# An antibody against a fungal DUF427 protein

Our target was a DUF427 domain-containing protein from the fungal family Fomitopsidaceae.

Target sequence: MDAWFKEASQNIDKGKRINIVEAPRRVRVEVDGVELANTTRPRLLYETGLPPRIYIPPEDCHKELLKSTELVTHCPYKGDANYYTIELPTGKKLDNAVWYYADPTESDAAGIKGYVSFYDTKVKHHVDAV

Starting antibody Fv: VH: QVQLQESGPGLVKPSETLSLTCTVSGFSGGTLYIHWVRQAPGKGLEWLGVISNRGSKAYNTPFTSRLTISVDTSKNQFSLKLSSVTAADTAVYYCARREGRYLDHWGQGTLVTVSS VL: EIVLTQSPDFQSVTPKEKVTITCRASQSVEDFLHWYQQKPDQSPKLLIKHASTLASGIPSRFSGSGSGTDFTLTINSLEAEDAATYYCQQMYDSQWTFGQGTKLEIK

The two are predicted to dock like this:
Amino acid sequence: MDAWFKEASQNIDKGKRINIVEAPRRVRVEVDGVELANTTRPRLLYETGLPPRIYIPPEDCHKELLKSTELVTHCPYKGDANYYTIELPTGKKLDNAVWYYADPTESDAAGIKGYVSFYDTKVKHHVDAV
Amino acid sequence: QVQLQESGPGLVKPSETLSLTCTVSGFSGGTLYIHWVRQAPGKGLEWLGVISNRGSKAYNTPFTSRLTISVDTSKNQFSLKLSSVTAADTAVYYCARREGRYLDHWGQGTLVTVSS
Amino acid sequence: EIVLTQSPDFQSVTPKEKVTITCRASQSVEDFLHWYQQKPDQSPKLLIKHASTLASGIPSRFSGSGSGTDFTLTINSLEAEDAATYYCQQMYDSQWTFGQGTKLEIK
Repeated sequence: MDAWFKEASQNIDKGKRINIVEAPRRVRVEVDGVELANTTRPRLLYETGLPPRIYIPPEDCHKELLKSTELVTHCPYKGDANYYTIELPTGKKLDNAVWYYADPTESDAAGIKGYVSFYDTKVKHHVDAV
Repeated sequence: QVQLQESGPGLVKPSETLSLTCTVSGFSGGTLYIHWVRQAPGKGLEWLGVISNRGSKAYNTPFTSRLTISVDTSKNQFSLKLSSVTAADTAVYYCARREGRYLDHWGQGTLVTVSS
Repeated sequence: EIVLTQSPDFQSVTPKEKVTITCRASQSVEDFLHWYQQKPDQSPKLLIKHASTLASGIPSRFSGSGSGTDFTLTINSLEAEDAATYYCQQMYDSQWTFGQGTKLEIK
């Protein structure tokens, strides 16, 4: 995964706080053996001073496992984040484990509008080399 | 009232594939979660896995290489296949509905014997 | 894997007595612990959900208690029809496990 992040970052504008790169790889997201998302159209968000983040098109997620919550947080550079709780087929819940920005306030963040991102401390990301 | 019925062959030869069907009736729309649980003669209960009528599923880890659970959503018919069976797979097999985090309705069970 | 250990494995009991069965989890399962009753030649039947809540139609002589790692099923004045095997089950994580069972027989 680190090699992919490095390769995708080759043409970012380091003068911008936020860079969004279309970096085609197969990204599968899972927890406890349950697939949450499977995409070939991930977007990588690079933010100054932060590790890269994987953003996934909502249509490539298993939405029946994602339950909207009332949590809202604010980023000065991306706007308001809304959250989902993951509910697995066994009934186990991972509270507020997924976020997305429905209406990013800054133009540099527009490329992740509606895309979801998962906390990598709560789920596993699998990236295929091709 | 939800009703569950297991069906399948009573006898399977070693190394072959055990195949079972659970037919569910008497439920009103929404997401339906069906679990498979087995019980060897004189032994306790062993969870095998779960599937929803939307196709999402989870398996008990030791079975992931041999076990396949599937659903035909048009018939609310759930299937279990266990490959490469041995005498240790002889058991009564149950399907059961999950409500919340517990199994509130169980089928009557079907005995499968693995024998030459 | 969360291991559930029941005690005792077997108990011969007299009607009208109070019977206590324990279930100990190898790590906390909060209140995601349920009890099932299985009479001879029958399917398991949900008895108690979430450690202490009786399932629909279960007689009030049954009760459950506990949270975390230590759980108890109590039958308060045993009846002959309560001769069965009792299982605890945890659903705290995505690898559901059952206790080994406790068999009650009538003297």

The site took in the target's Pro89–Thr90 loop, its flanking strands, and nearby residues including Asp32, Val34, His62, Glu64 and Leu65. I'll mark antibody residues VH or VL, numbered sequentially along each chain; unmarked residues are the target's. All structures and binding effects here were computed, not measured in a laboratory.

## Around the Pro89–Thr90 loop

Round one changed VH lysine 57 to leucine and VH arginine 98 to histidine. The lysine had grazed Val34 and Pro89; the arginine had hydrogen-bonded to the Pro89 backbone and rested against Thr90. In this mutant, predicted binding was greatly diminished. No reliable pose emerged, but histidine may have lacked arginine's reach.

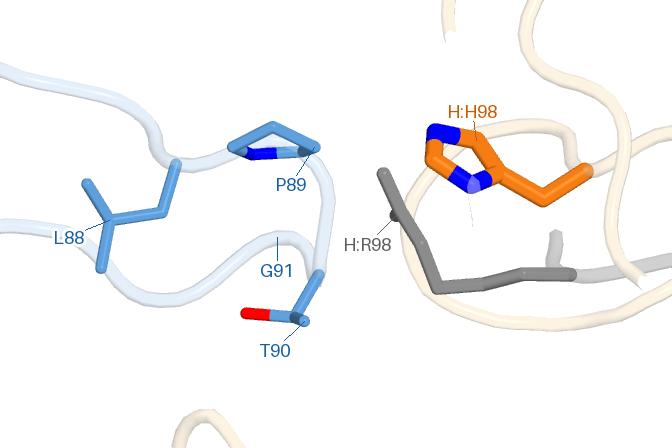
VH arginine 98 (gray) to histidine (orange), beside target Leu88 through Gly91 (blue). Here and below, any dashes link polar atoms that lie close in one sampled model; the discussion ignores those that don't recur across predictions.

Round two, again from the start, changed VH arginine 98 to tryptophan, VL tyrosine 92 to asparagine and VL tryptophan 96 to threonine. The original arginine and tryptophan had both met Thr90, while the tyrosine brushed Lys92. Modelled binding strength seemed far lower than for the running best. The complex was uncertain, though disturbing Thr90's partners in both chains was a plausible cause.

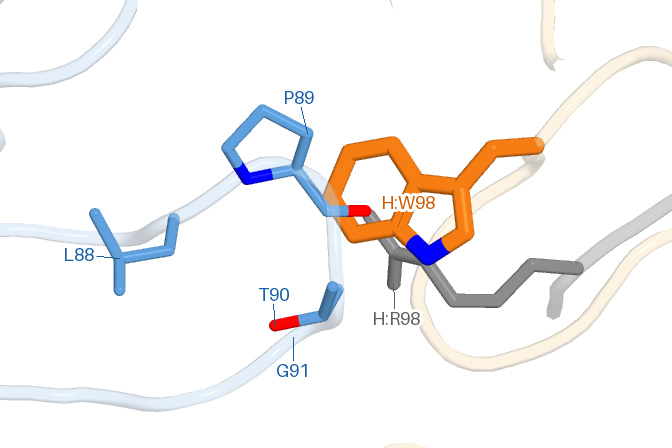
VH arginine 98 to tryptophan, near target Pro89 and Thr90.

Round three changed VH valine 50 to glycine and VH arginine 98 to threonine, replacing residues that touched Pro89 and Thr90. The pair was a large predicted loss for binding. No dependable structure resulted; smaller residues might have left the loop unsupported.

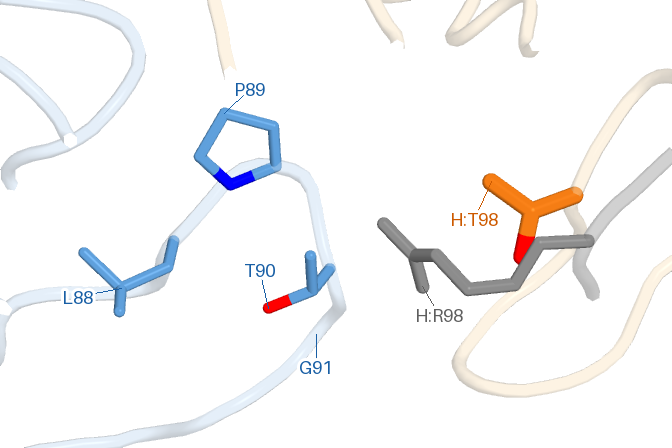
VH arginine 98 to threonine, near target Pro89 and Thr90.

Round four changed VH tyrosine 33 to arginine, VH valine 50 to threonine and VH arginine 98 to lysine. All had contacted Pro89, the latter two also Thr90. The mutant's computed binding fell sharply, and its pose was unresolved. Lysine keeps arginine's charge without its branched hydrogen-bonding group, but either companion change could have been responsible.

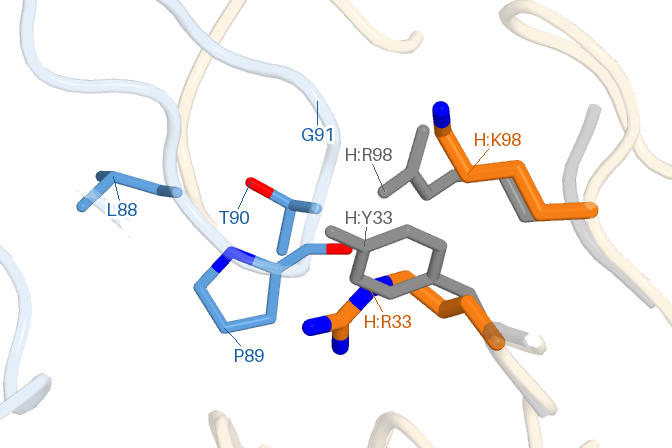
VH arginine 98 to lysine and VH tyrosine 33 to arginine, overlaid on the earlier pose beside target Leu88 through Gly91.

## The loop's flanks and neighbours

Round five changed VH tyrosine 33 to alanine, VH serine 56 to proline and VH arginine 101 to tyrosine. The tyrosine had leaned on Pro89, and the serine had skimmed Glu64, Leu65 and Pro89. The arginine had lain along Gly91 and Lys92, hydrogen-bonding to the Gly91 backbone. Predicted binding was far weaker than for the running best, still the start. Without a trustworthy pose, I can only suggest lost loop contacts or strain from proline.

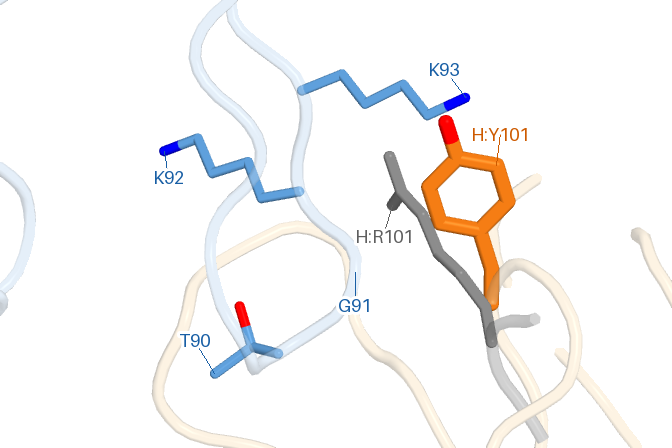
VH arginine 101 to tyrosine, beside target Gly91 and Lys92.

Round six changed VH serine 56 to alanine and VL serine 94 to threonine. The former had only those glancing contacts; the latter had hydrogen-bonded to Asp32 and Thr90. This was a predicted gain for binding, and it became the running best.

VH Ala56 nestled against His62, Glu64 and Leu65, its backbone hydrogen-bonding to Glu64. VL Thr94 kept the Asp32 bond, lost the Thr90 bond and reached Leu88. Elsewhere, VH Thr31 and VH Ser52 engaged Glu64, and VH His35 met Thr90. Small methyl-bearing side chains probably fitted more snugly, though neither change was tested alone.

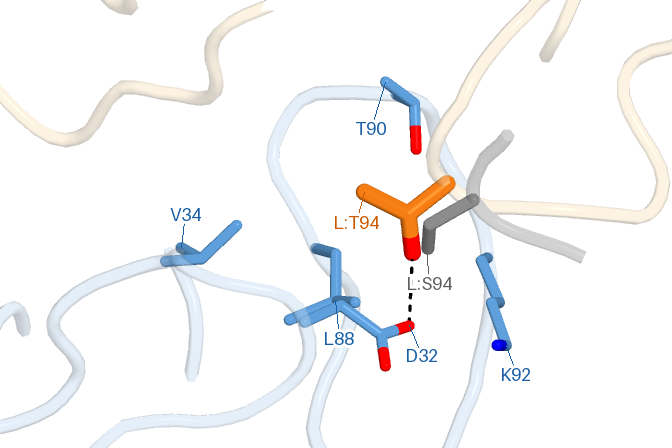
VL serine 94 to threonine, among target Asp32, Leu88 and Thr90.

On that background, round seven changed VH arginine 101 to serine and VL tryptophan 96 to alanine. The arginine had bordered Gly91 and Lys92, the tryptophan Thr90. This mutant's expected binding dropped steeply. Its placement was uncertain, but such short replacements probably gave up contact surface.

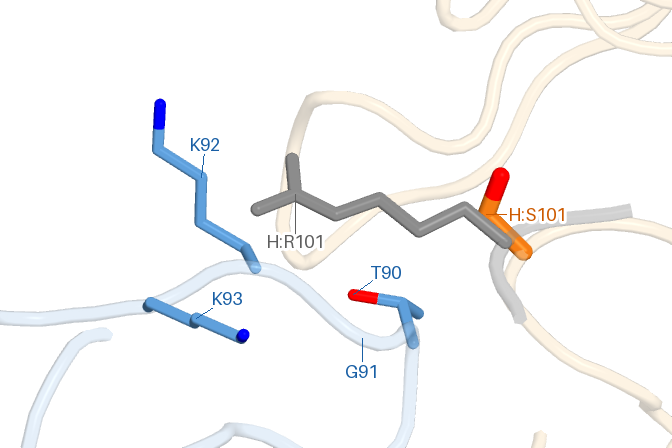
VH arginine 101 to serine, beside target Gly91 and Lys92.

Round eight altered the same contacts, changing VH arginine 101 to tryptophan and VL tryptophan 96 to aspartate. Computed binding strength seemed far below that of the running best, again without a settled pose. Perhaps bulk could not replace arginine's hydrogen bonding, or a charge beside Thr90 was costly to bury.

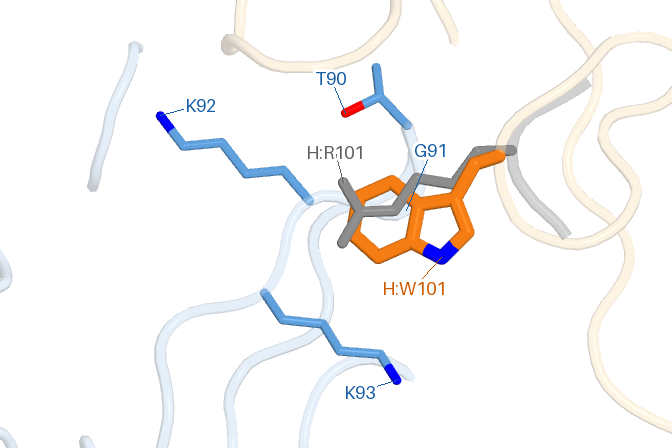
VH arginine 101 to tryptophan, overlaid on the earlier pose beside target Thr90 through Lys93.

Round nine changed VH histidine 35 to tyrosine and VH alanine 58 to methionine. The histidine had sat against Thr90; the alanine had scarcely reached Val34 and Pro89. Together they were a large modelled loss. The methionine pressed against Val34, but the tyrosine only grazed the loop, VH Trp47 left Thr90, and VL Asp93 lost a salt bridge to Lys92. Extra bulk may have displaced the loop.

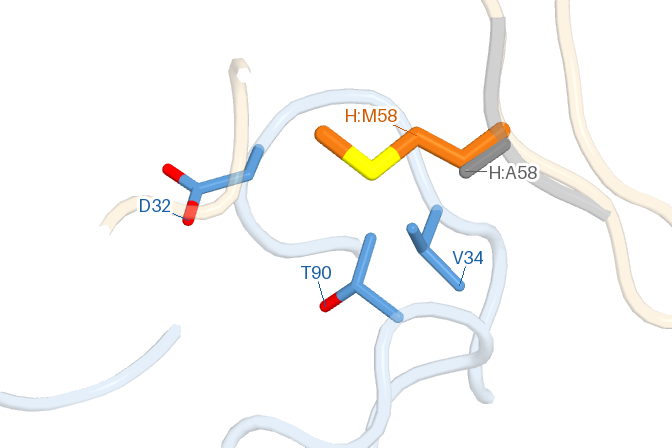
VH alanine 58 to methionine, near target Asp32, Val34 and Thr90.

## The Glu64 helix and the antibody's CDR3 loops

Round ten changed VH serine 52 to threonine and VH glutamate 99 to glycine. The serine had hydrogen-bonded to Glu64; the glutamate had no lasting target contact. The mutant's predicted binding was enhanced, and both changes were carried forward. Threonine kept the bond and added packing against Glu64 and Pro89, which may have helped, while glycine stayed off the target. Some contacts lapsed, including VH Ala56's packing against Glu64 and VL Asp93's salt bridge.

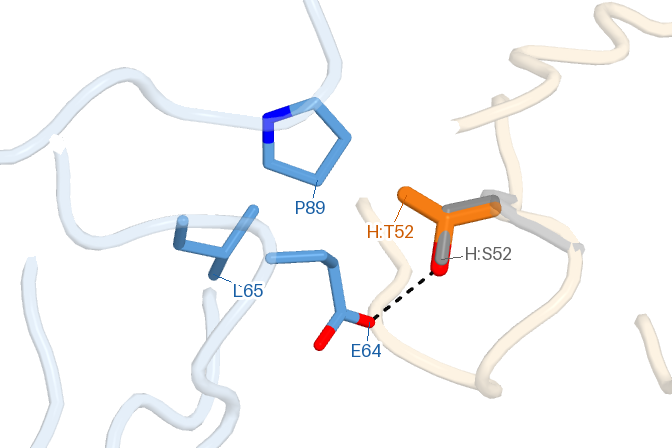
VH serine 52 to threonine, near target Glu64, Leu65 and Pro89.

Round eleven changed VH alanine 56 to phenylalanine and VL tryptophan 96 to glutamine. The alanine had fitted against His62 and Leu65, the tryptophan against Thr90. Expected binding was much weaker than for the running best. No clear pose formed; crowding near the helix and losing the ring beside Thr90 were both possible causes.

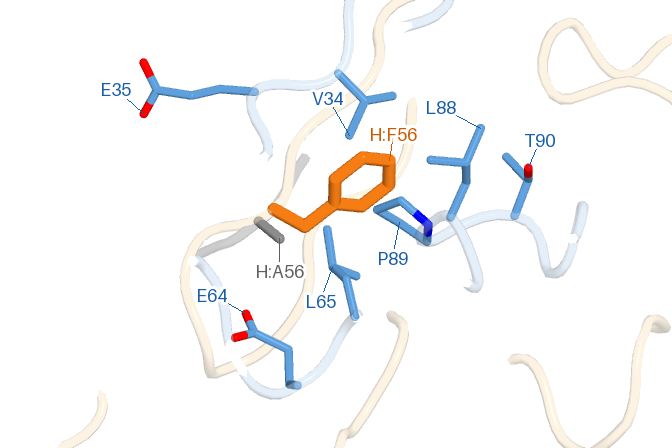
VH alanine 56 to phenylalanine, overlaid on the earlier pose near target Glu64, Leu65 and Pro89.

Round twelve changed VH glycine 99 to valine, VL methionine 91 to glycine and VL tyrosine 92 to glycine. Only the tyrosine had even a faint regular contact, with Lys92. The trio was a large predicted gain and became the running best.

The new residues added no contacts themselves. However, VL Asp93 regained its Lys92 salt bridge and hydrogen-bonded through its backbone to Thr90, and VH Arg101 settled against Lys92, while VH Thr52 left Pro89. The effect was probably indirect, perhaps with the glycines letting CDR-L3 adjust.

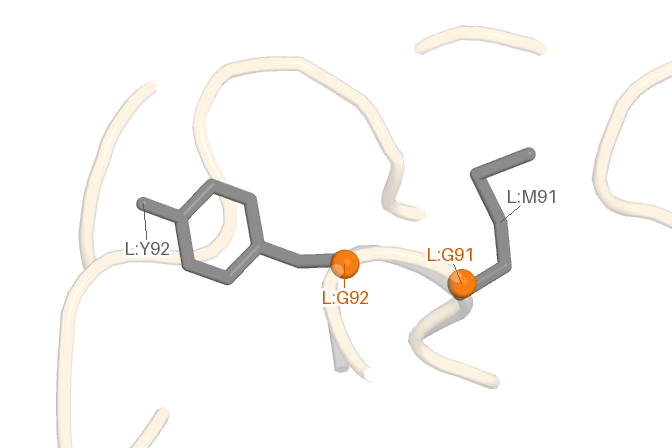
VL tyrosine 92 to glycine and VL methionine 91 to glycine, with no target residue near enough to draw.

Round thirteen changed VH arginine 54 to lysine, VH valine 99 to lysine and VH glycine 100 to aspartate. The arginine had rested on Glu64, the valine had no steady partner, and the glycine had brushed Thr90 and Gly91. The mutant's modelled binding was roughly preserved, so the running best stayed. Those contacts persisted, and VH Tyr33 gained a hydrogen bond to Glu87. These positions seemed tolerant, although opposing effects could have cancelled.

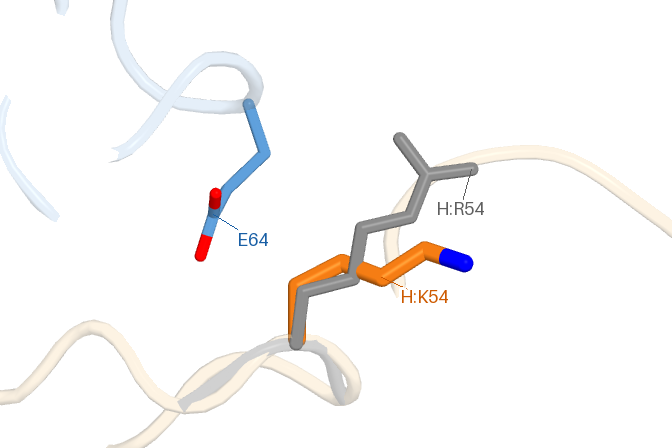
VH arginine 54 to lysine, beside target Glu64.

## From the helix to the Gly91 strand

Round fourteen changed VH threonine 52 to serine and VH arginine 101 to glutamine. The threonine had engaged Glu64, the arginine Gly91 and Lys92. Predicted binding strength seemed lower than for the running best. Both replacements kept their hydrogen bonds, but packing against Glu64 and Lys92 disappeared, and VH His35 left Thr90. Those losses apparently outweighed new hydrogen bonds from VH Tyr33 and VL Trp96 to the target's backbone.

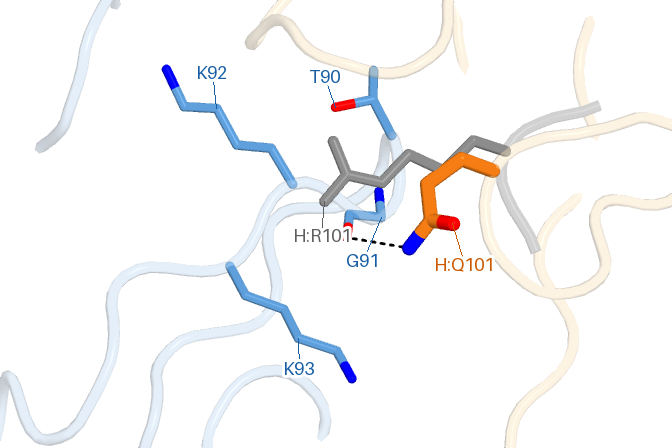
VH arginine 101 to glutamine, beside target Gly91 and Lys92.

Round fifteen changed VH alanine 56 to tryptophan and VH arginine 101 to tyrosine. The alanine had contacted His62, Glu64 and Leu65, the arginine Gly91 and Lys92. This was a heavy computed loss for binding. The pose was unreliable, but large rings may have suited neither position.

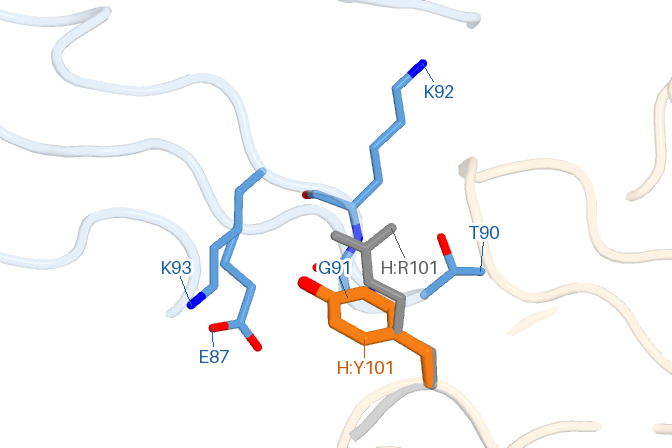
VH arginine 101 to tyrosine, overlaid on the earlier pose near target Glu87, Gly91 and Lys92.

## The whole interface

The best design came from round twelve, with a confidently modelled interface and predicted binding far above the start's. It carried VH Thr52, Ala56 and Val99, with VL Gly91, Gly92 and Thr94.

Its sequence: VH: QVQLQESGPGLVKPSETLSLTCTVSGFSGGTLYIHWVRQAPGKGLEWLGVITNRGAKAYNTPFTSRLTISVDTSKNQFSLKLSSVTAADTAVYYCARRVGRYLDHWGQGTLVTVSS VL: EIVLTQSPDFQSVTPKEKVTITCRASQSVEDFLHWYQQKPDQSPKLLIKHASTLASGIPSRFSGSGSGTDFTLTINSLEAEDAATYYCQQGGDTQWTFGQGTKLEIK

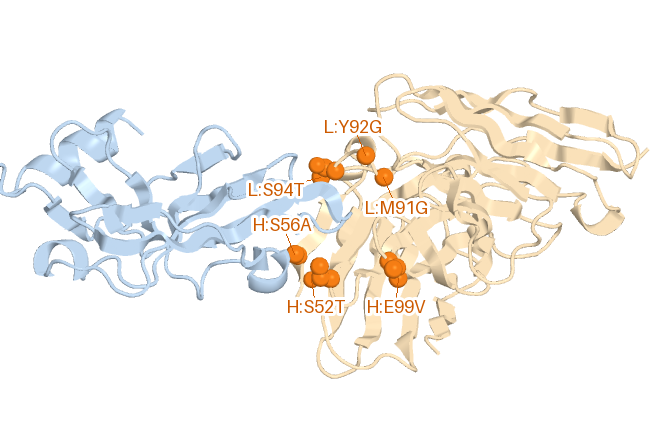
The final complex, with the target pale blue, the antibody pale orange and side chains differing from the start as orange spheres.

So what did this target want? Changes always came in groups, so individual preferences remained inferences. The predictions favored enclosing Pro89 and Thr90 with aromatic and nonpolar side chains: VH Tyr33, His35, Trp47 and Val50, plus VL Trp96. They favored arginine at VH 98, bonding to the loop's backbone and pairing with Glu87, and at VH 101, reaching Gly91 and Lys92.

Around that core, they preferred threonine at VH 52 for Glu64, a small alanine at VH 56, threonine at VL 94 for Asp32 and Leu88, and glycines preceding VL Asp93, the acidic partner of Lys92. They disfavored combinations that replaced either arginine, removed the rings at VH 33 or VL 96, or added bulk at VH 35, 56 or 58.